Fitting a nanobody to monooxygenase YdhR

This site on the monooxygenase YdhR poses two chemical problems at once. Its helices present aromatic and aliphatic side chains, which call for nonpolar partners, right beside acidic ones, which are costly to take out of water without a hydrogen bond or an opposite charge in return. Every structure and effect on binding described here is a computed estimate, presumably reasonable but never measured.

Target sequence: MAHLLQMDFKMKGPFGDEMAKEFSDLAKSINEEDGFIWKIWTENPEKNEAGGIYLFETKEAAENYLEMHSKRITSFGITDINAKIFNINAPLTHITKGPLKTLQG

Starting nanobody: QWQLVESGGGLVQAGGSLRLSCTASGFTFSFYIMGWYRQTAGNEREWVAFININGGTTYADSVKGRFTISRDNAKNTVYLQMNSLKPEDTAVYYCATIKPFFGPRPGGAKYWGQGTPVTVSS

This is the structural model for those sequences.
Amino acid sequence: MAHLLQMDFKMKGPFGDEMAKEFSDLAKSINEEDGFIWKIWTENPEKNEAGGIYLFETKEAAENYLEMHSKRITSFGITDINAKIFNINAPLTHITKGPLKTLQG
Amino acid sequence: QWQLVESGGGLVQAGGSLRLSCTASGFTFSFYIMGWYRQTAGNEREWVAFININGGTTYADSVKGRFTISRDNAKNTVYLQMNSLKPEDTAVYYCATIKPFFGPRPGGAKYWGQGTPVTVSS
């Protein structure tokens, strides 16, 4: 059953186009993670926050990624990590046209 | 055109100290995680230290307690203070910009300097 990971943390930058440039290799690598479906990359430069909304095929895939990723970003000095893993209410999500599978491509 | 230029290498006796510098140009230095690597003859480059954009540091086990990485964003410069040097520290030292959240392998580096040689004699 697909699970959603919400994650955010404090980061002073880069943001915007510079973030896209600097994080492109990480983004490519995330496509290879077990059970990964998609990620919406999120940022809030005004509050020095970055993160993502991830969809995984299983709860275990989401939990494994969260554990690994939290550890590596903590080692780089990232702080104030907030993360939650949710079930998805599929009937309501379909009504609102939320993407529960690969966004074509 | 980006550039990273290392300096401060040289010959030093075991137990001595050196301070390496790496000056950056052509990009916004304060946005980059910086690292030091070293390479001995016939071997792959090995990670030595990282410093993140918030000033947090991590070190390879082989240098913990002896080496200190620091940065000065106003001068676009990252430093490696090397104390209690051993002959095993003999290498060419490279600074690098680090791809965000990549590990310590050389493939985690995006841009490299040309290196500064360090020789520690017994």
């Amino acid at each position: 059953m697909a699970h959603l990971l919400q994650m955010d943390f404090k980061m002073k930058g880069p943001f915007g186009d510079e973030m896209a440039k600097e994080f492109s290799d990480l983004a490519k690598s995330i496509n290879e993670e077990d059970g990964f479906i998609w990620k919406i990359w999120t940022e809030n430069p005004e509050k020095n926050e970055a993160g993502g909304i991830y969809l995984f095929e299983t709860k275990e895939a989401a939990e494994n990624y969260l554990e690994m990723h939290s550890k590596r970003i903590t080692s780089f000095g990232i702080t104030d990590i907030n993360a939650k893993i949710f079930n998805i209410n599929a009937p309501l999500t379909h009504i609102t046209k939320g993407p529960l599978k690969t966004l074509q491509g | 055109q980006w550039q990273l230029v290392e300096s401060g290498g040289g010959l030093v006796q075991a137990g001595g100290s050196l301070r390496l510098s790496c000056t950056a140009s052509g990009f916004t230095f304060s946005f980059y995680i910086m690292g030091w690597y070293r390479q001995t003859a016939g071997n792959e480059r090995e990670w030595v230290a990282f410093i993140n954009i918030n000033g947090g540091t991590t070190y390879a086990d082989s240098v913990k307690g002896r080496f200190t990485i620091s940065r000065d964003n106003a001068k676009n410069t990252v430093y490696l203070q090397m104390n209690s040097l051993k002959p095993e520290d003999t290498a060419v030292y490279y600074c690098a910009t680090i791809k965000p959240f990549f590990g310590p392998r050389p493939g985690g580096a995006k841009y490299w300097g040309q290196g500064t040689p360090v020789t520690v004699s017994s």

Residues are numbered sequentially along each chain, without an antibody scheme. In the starting model, the binder's CDR3 sets F101 among the target's hydrophobic side chains, flanked by P100 and F102. Binder residues I33, N52 and I98 gather around target F76. The binder's F31, Y32, K99 and K110 face the acidic stretch formed by target E18, E22 and D25. Each step changes the best design so far, beginning with this one.

Step 1. In terms of predicted binding, N52Y is a setback from the starting design. The binder's N52, in CDR2, rests against target F76, whereas the tyrosine variant cannot be placed reliably on the target. An aromatic ring might seem a natural partner for phenylalanine, but there may be no room for one here. N52 stays.

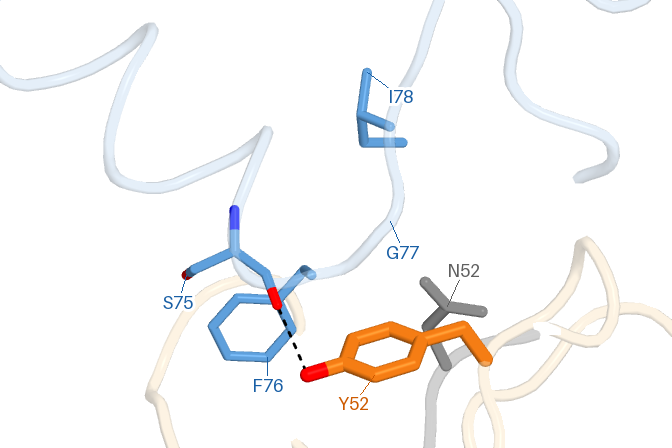
The binder's N52Y is shown with the old side chain in gray, the new one in orange, and target S75, F76, G77 and I78 in blue. Throughout, dashed lines are the polar contacts of just the one model drawn; some don't hold up in repeat predictions, and the text doesn't count them.

Step 2. The computed effect of F101G on binding, judged against the best design so far, is a reduction. The binder's F101 nestles among target F9, F23, L26, H69, I73, F76 and I78. With glycine, no dependable complex emerges. Removing the ring probably leaves this largely nonpolar pocket empty and may also loosen CDR3. The change is dropped.

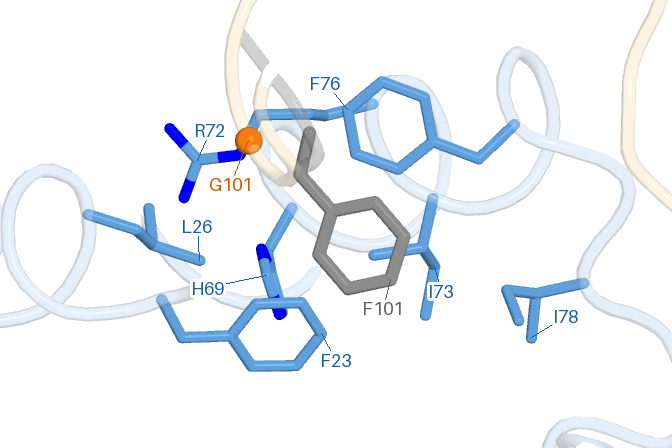
The binder's F101G is shown among target F23, L26, H69, R72, I73, F76 and I78.

Step 3. If K99R/F101Y is tested, it is expected to come out behind the best design so far. In CDR3, the binder's K99 forms a salt bridge with target D25, while its F101 occupies the hydrophobic pocket. The variant's placement is uncertain. Arginine keeps the charge in a bulkier form, and tyrosine adds a hydroxyl that may be costly to bury. Either could be responsible, and neither is kept.

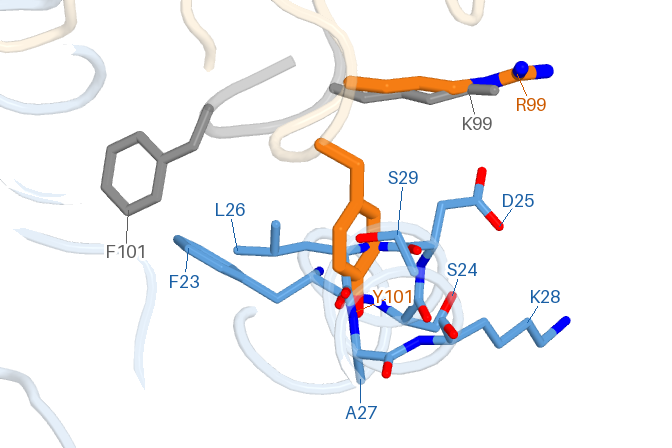
The K99R/F101Y variant is laid onto the earlier design's pose, near target F23, D25, L26 and their neighbors.

Step 4. For modelled binding, F31M is a move backward from the best design so far. The binder's F31, in CDR1, lies against target P14 and E18, but the methionine variant finds no convincing position. Aromatic rings often stack well on proline, and a flexible chain may be a poor substitute for that flat face. F31 is retained.

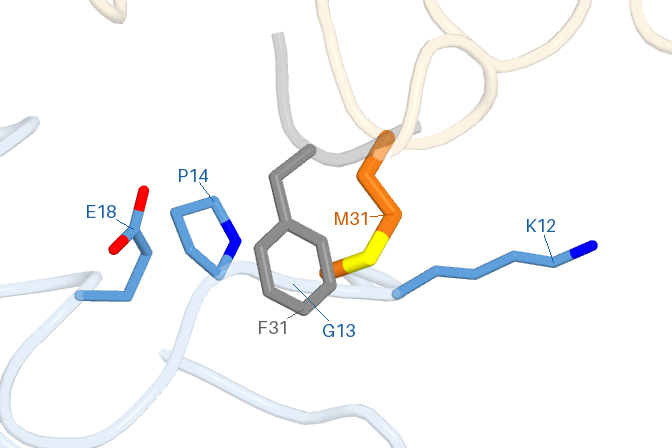
The binder's F31M is shown beside target K12, G13, P14 and E18.

Step 5. The predicted effect of F31K/F50I is weaker binding than in the best design so far. Beforehand, the binder's F31 touches target P14 and E18, while its F50, in CDR2, has no consistent partner. Lysine could in principle pair with target E18, but the new complex is too uncertain to show that. Loss of either ring might matter, and both changes are discarded.

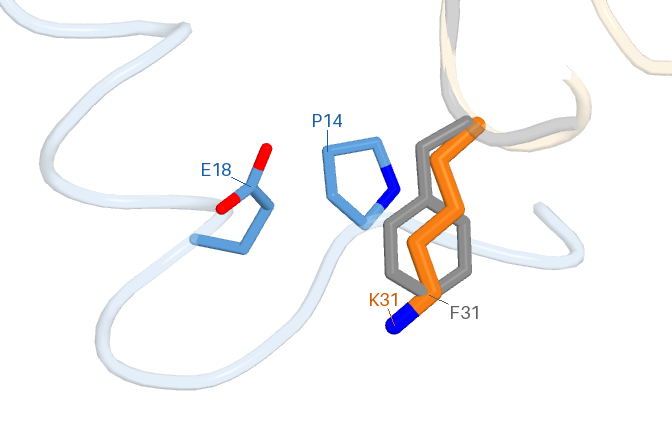
The binder's F31K is shown near target P14 and E18, with the variant laid onto the earlier design's pose.

Step 6. Put to the test, N52R is predicted to trail the best design so far. The binder's compact amide beside target F76 becomes a long, charged side chain, and the model no longer settles on a binding arrangement. The site does carry negative charge, but this position faces an uncharged stretch, where arginine presumably has little to gain. The design keeps N52.

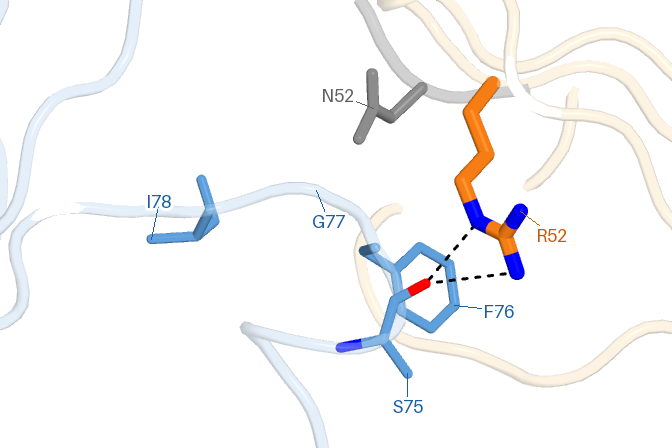
The binder's N52R is shown next to target S75, F76, G77 and I78.

Step 7. In terms of computed binding, N52Q loses ground to the best design so far. Glutamine preserves the amide of the binder's N52 and adds just one methylene, yet the contact with target F76 gives way to an unresolved interface. This suggests that the amide's exact reach matters as well as its chemistry. The change is set aside.

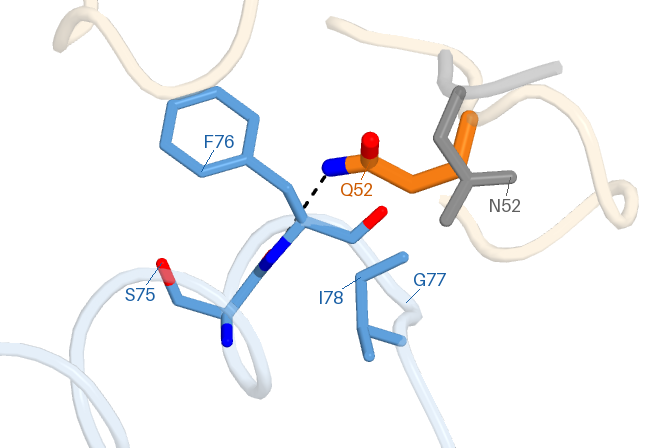
The binder's N52Q is shown with target S75, F76, G77 and I78.

Step 8. The expected effect of F50W/T58I on binding, judged against the best design so far, is about neutral. Neither original CDR2 residue engages the target consistently. Afterward, the binder's W50 only grazes target F76, and its I58 still lacks a partner. Elsewhere, binder F31, I53 and K110 gain packing against target K12, G77 and E22, respectively, while binder K99 loses its packing against target D25. The added bulk seems too peripheral to help, and the pair is not carried forward.

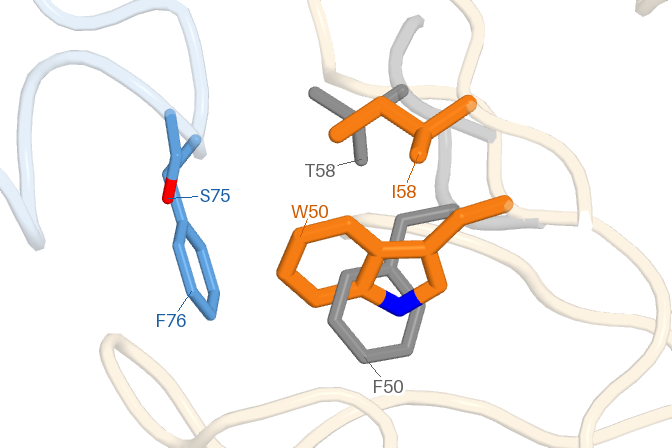
The binder's F50W/T58I is shown with target S75 and F76.

Step 9. If F101I is tested, the prediction is that it falls behind the best design so far. The binder's F101 reaches target F9, F23, F76 and their neighbors, whereas the isoleucine variant has no trustworthy placement. Being hydrophobic is apparently insufficient here, and the pocket seems to prefer the size and flatness of a plain phenyl ring. F101 stays.

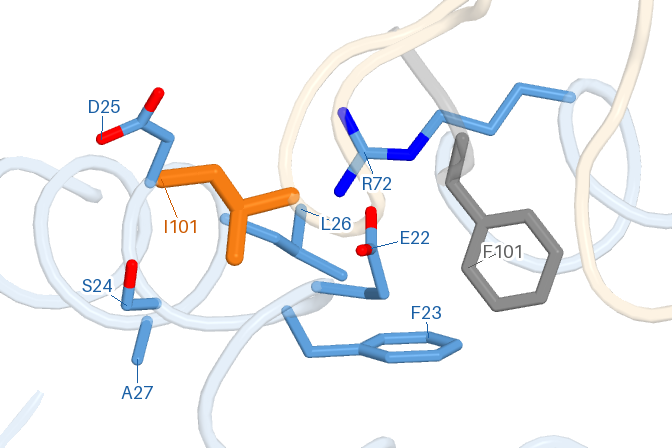
The F101I variant is laid onto the earlier design's pose, near target residues including E22, F23, L26 and R72.

Step 10. As far as predicted binding goes, N52S is a decline from the best design so far. The binder's N52 touches target F76, but with serine the complex is poorly defined. Since a smaller side chain fares worse as the larger ones do, crowding alone is an unlikely explanation. Asparagine probably offers a particular match of length and polarity, and it remains.

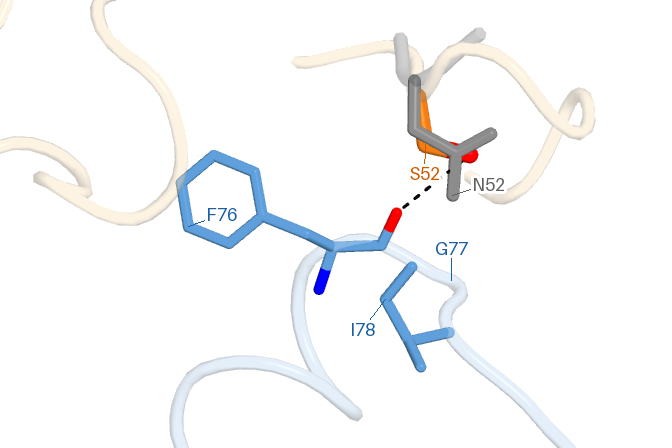
The binder's N52S is shown alongside target F76, G77 and I78.

Step 11. The modelled effect of I33V/I98V on binding, judged against the best design so far, is a large improvement. These binder residues, in CDR1 and CDR3, each lose one carbon and still touch target F76. The binder's framework residue W2 now meets target E22, and its F31 reaches target K12. Binder Y32 gains packing on target P14 while giving up a hydrogen bond to target E22. Less bulk around target F76 may let the whole nanobody seat more comfortably, though the two changes cannot be credited separately. Both are carried forward.

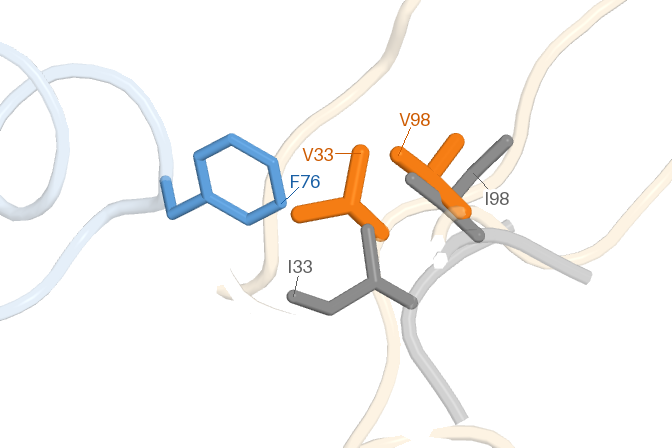
The binder's I33V/I98V is shown around target F76.

Step 12. In a test, Y32F is expected to lag behind the best design so far, which now carries both valines. There, the binder's Y32 in CDR1 lies against target P14 and E22 and hydrogen bonds to target E18. Phenylalanine keeps only the contact with E22, and the binder's Y111 also loses its packing on that glutamate. The hydroxyl appears to anchor the ring along this acidic surface. Y32 is kept.

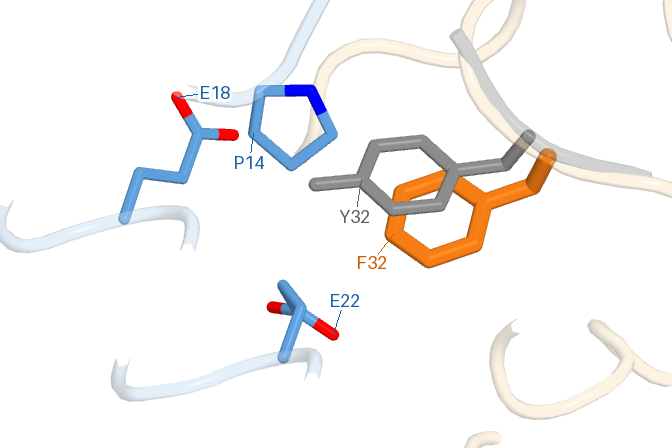
The binder's Y32F is shown with target P14, E18 and E22.

Step 13. In terms of predicted binding, N52W/I53T is a large setback from the best design so far. In that design, the binder's N52 hydrogen bonds to the backbone of target S75 and touches target F76 and G77. Binder I53 rests on the same glycine and shares a main-chain hydrogen bond with target F76. The variant cannot be positioned with confidence. Tryptophan may disrupt this close fit, in keeping with the other replacements of N52, but threonine's smaller nonpolar surface could contribute too. Both are dropped.

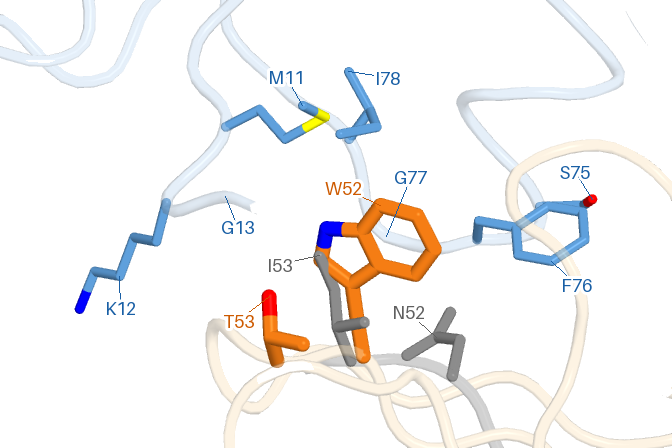
The binder's N52W/I53T is shown with target M11 to G13 and S75 to I78.

Step 14. The computed effect of Y32G/K110R on binding is a large reduction from the best design so far. Glycine removes the binder side chain that meets target P14, E18 and E22. In CDR3, the binder's K110 forms a salt bridge with target E22 and a hydrogen bond to the backbone of target K21, a geometry that arginine may not reproduce. The variant yields no reliable complex, and the loss cannot be apportioned. Neither change is adopted.

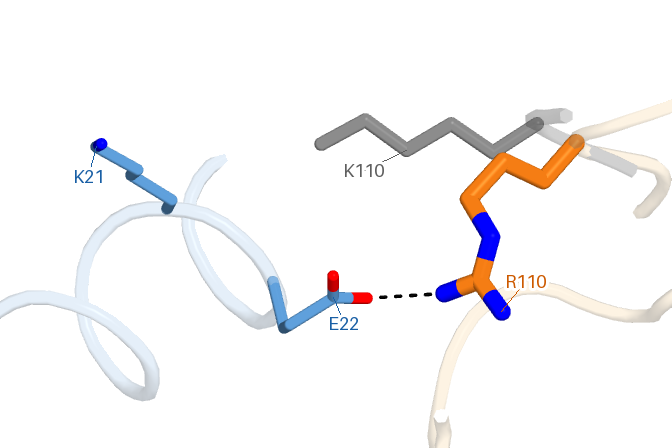
The binder's K110R is shown beside target K21 and E22.

Step 15. If V33A is tested, it is predicted to come out ahead of the best design so far. Alanine at this CDR1 position still touches target F76, as valine does, while the binder's K110 loses its hydrogen bond to the backbone of target K21. These contacts do not explain the gain. Because the change is made alone, however, it supports the idea that target F76 is better accommodated by a small neighbor here. A33 is carried forward.

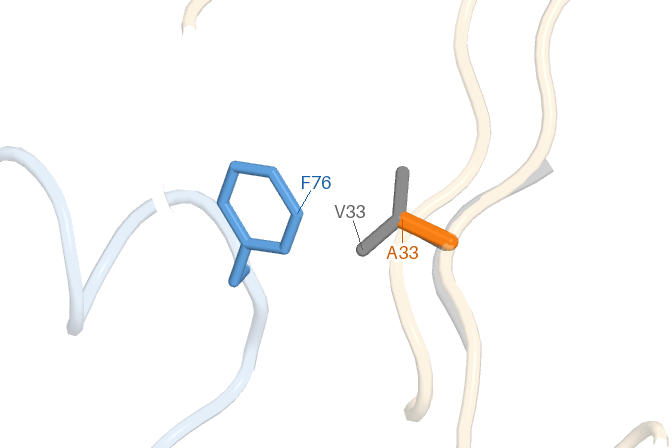
The binder's V33A is shown against target F76.

Step 16. For modelled binding, F31T/Y111N is a move backward from the best design so far. The binder's F31 spans target K12, G13 and P14, whereas threonine keeps the lysine and glycine contacts but misses the proline. In CDR3, the binder's Y111 touches and hydrogen bonds to target E22, while asparagine makes no lasting contact. Both replacements seem too short, though their separate costs are unknown. Neither is kept.

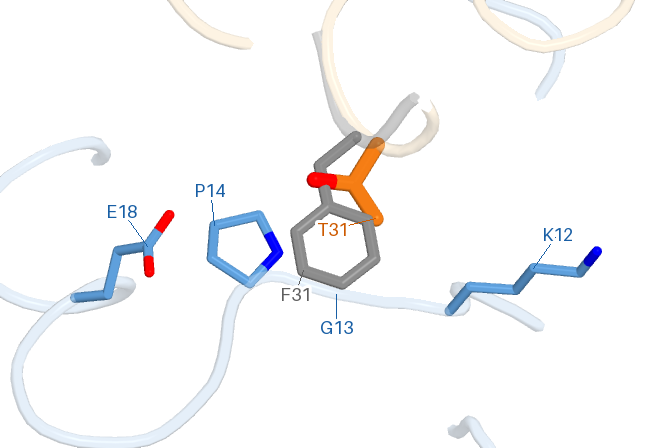
The binder's F31T is shown with target K12, G13, P14 and E18.

The best design overall differs from the start by I33A/I98V. It is predicted to bind far better, and its interface is modelled with confidence.

Final nanobody: QWQLVESGGGLVQAGGSLRLSCTASGFTFSFYAMGWYRQTAGNEREWVAFININGGTTYADSVKGRFTISRDNAKNTVYLQMNSLKPEDTAVYYCATVKPFFGPRPGGAKYWGQGTPVTVSS

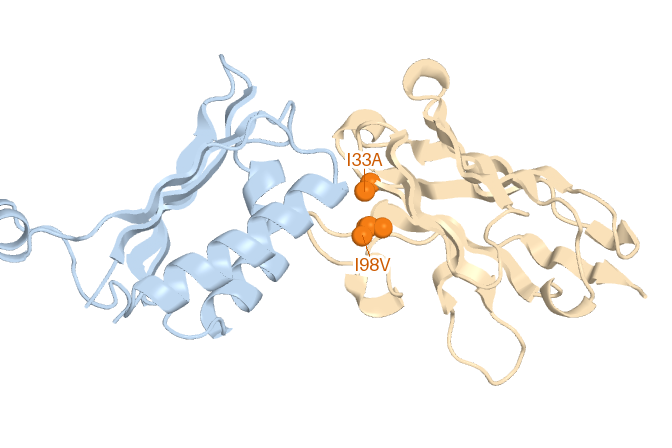
The whole final complex is shown with the target in pale blue, the binder in pale orange, and the side chains that differ from the start as orange spheres.

On the nonpolar side of this site, the predictions favor phenylalanine at binder position 101, set among target F9, F23, L26, I73, F76 and I78. Around target F76 they favor small nonpolar binder residues: alanine at 33 and valine at 98, although the valine is never assessed alone. They also favor asparagine at binder position 52, which joins its neighbors I53 and N54 in hydrogen bonding to the target backbone from S75 to G77.

On the acidic side, the predictions favor a phenyl ring at binder position 31, against the target loop from K12 to P14, and tyrosine at binder position 32, hydrogen bonded to target E18. The preferred design also keeps its K99 paired with target D25, and its K110 and Y111 with target E22, though these binder residues are only ever changed alongside others. The changes to avoid are replacing the binder's N52 or F101, even with close relatives, removing the ring of F31 or the hydroxyl of Y32, and restoring bulk at position 33.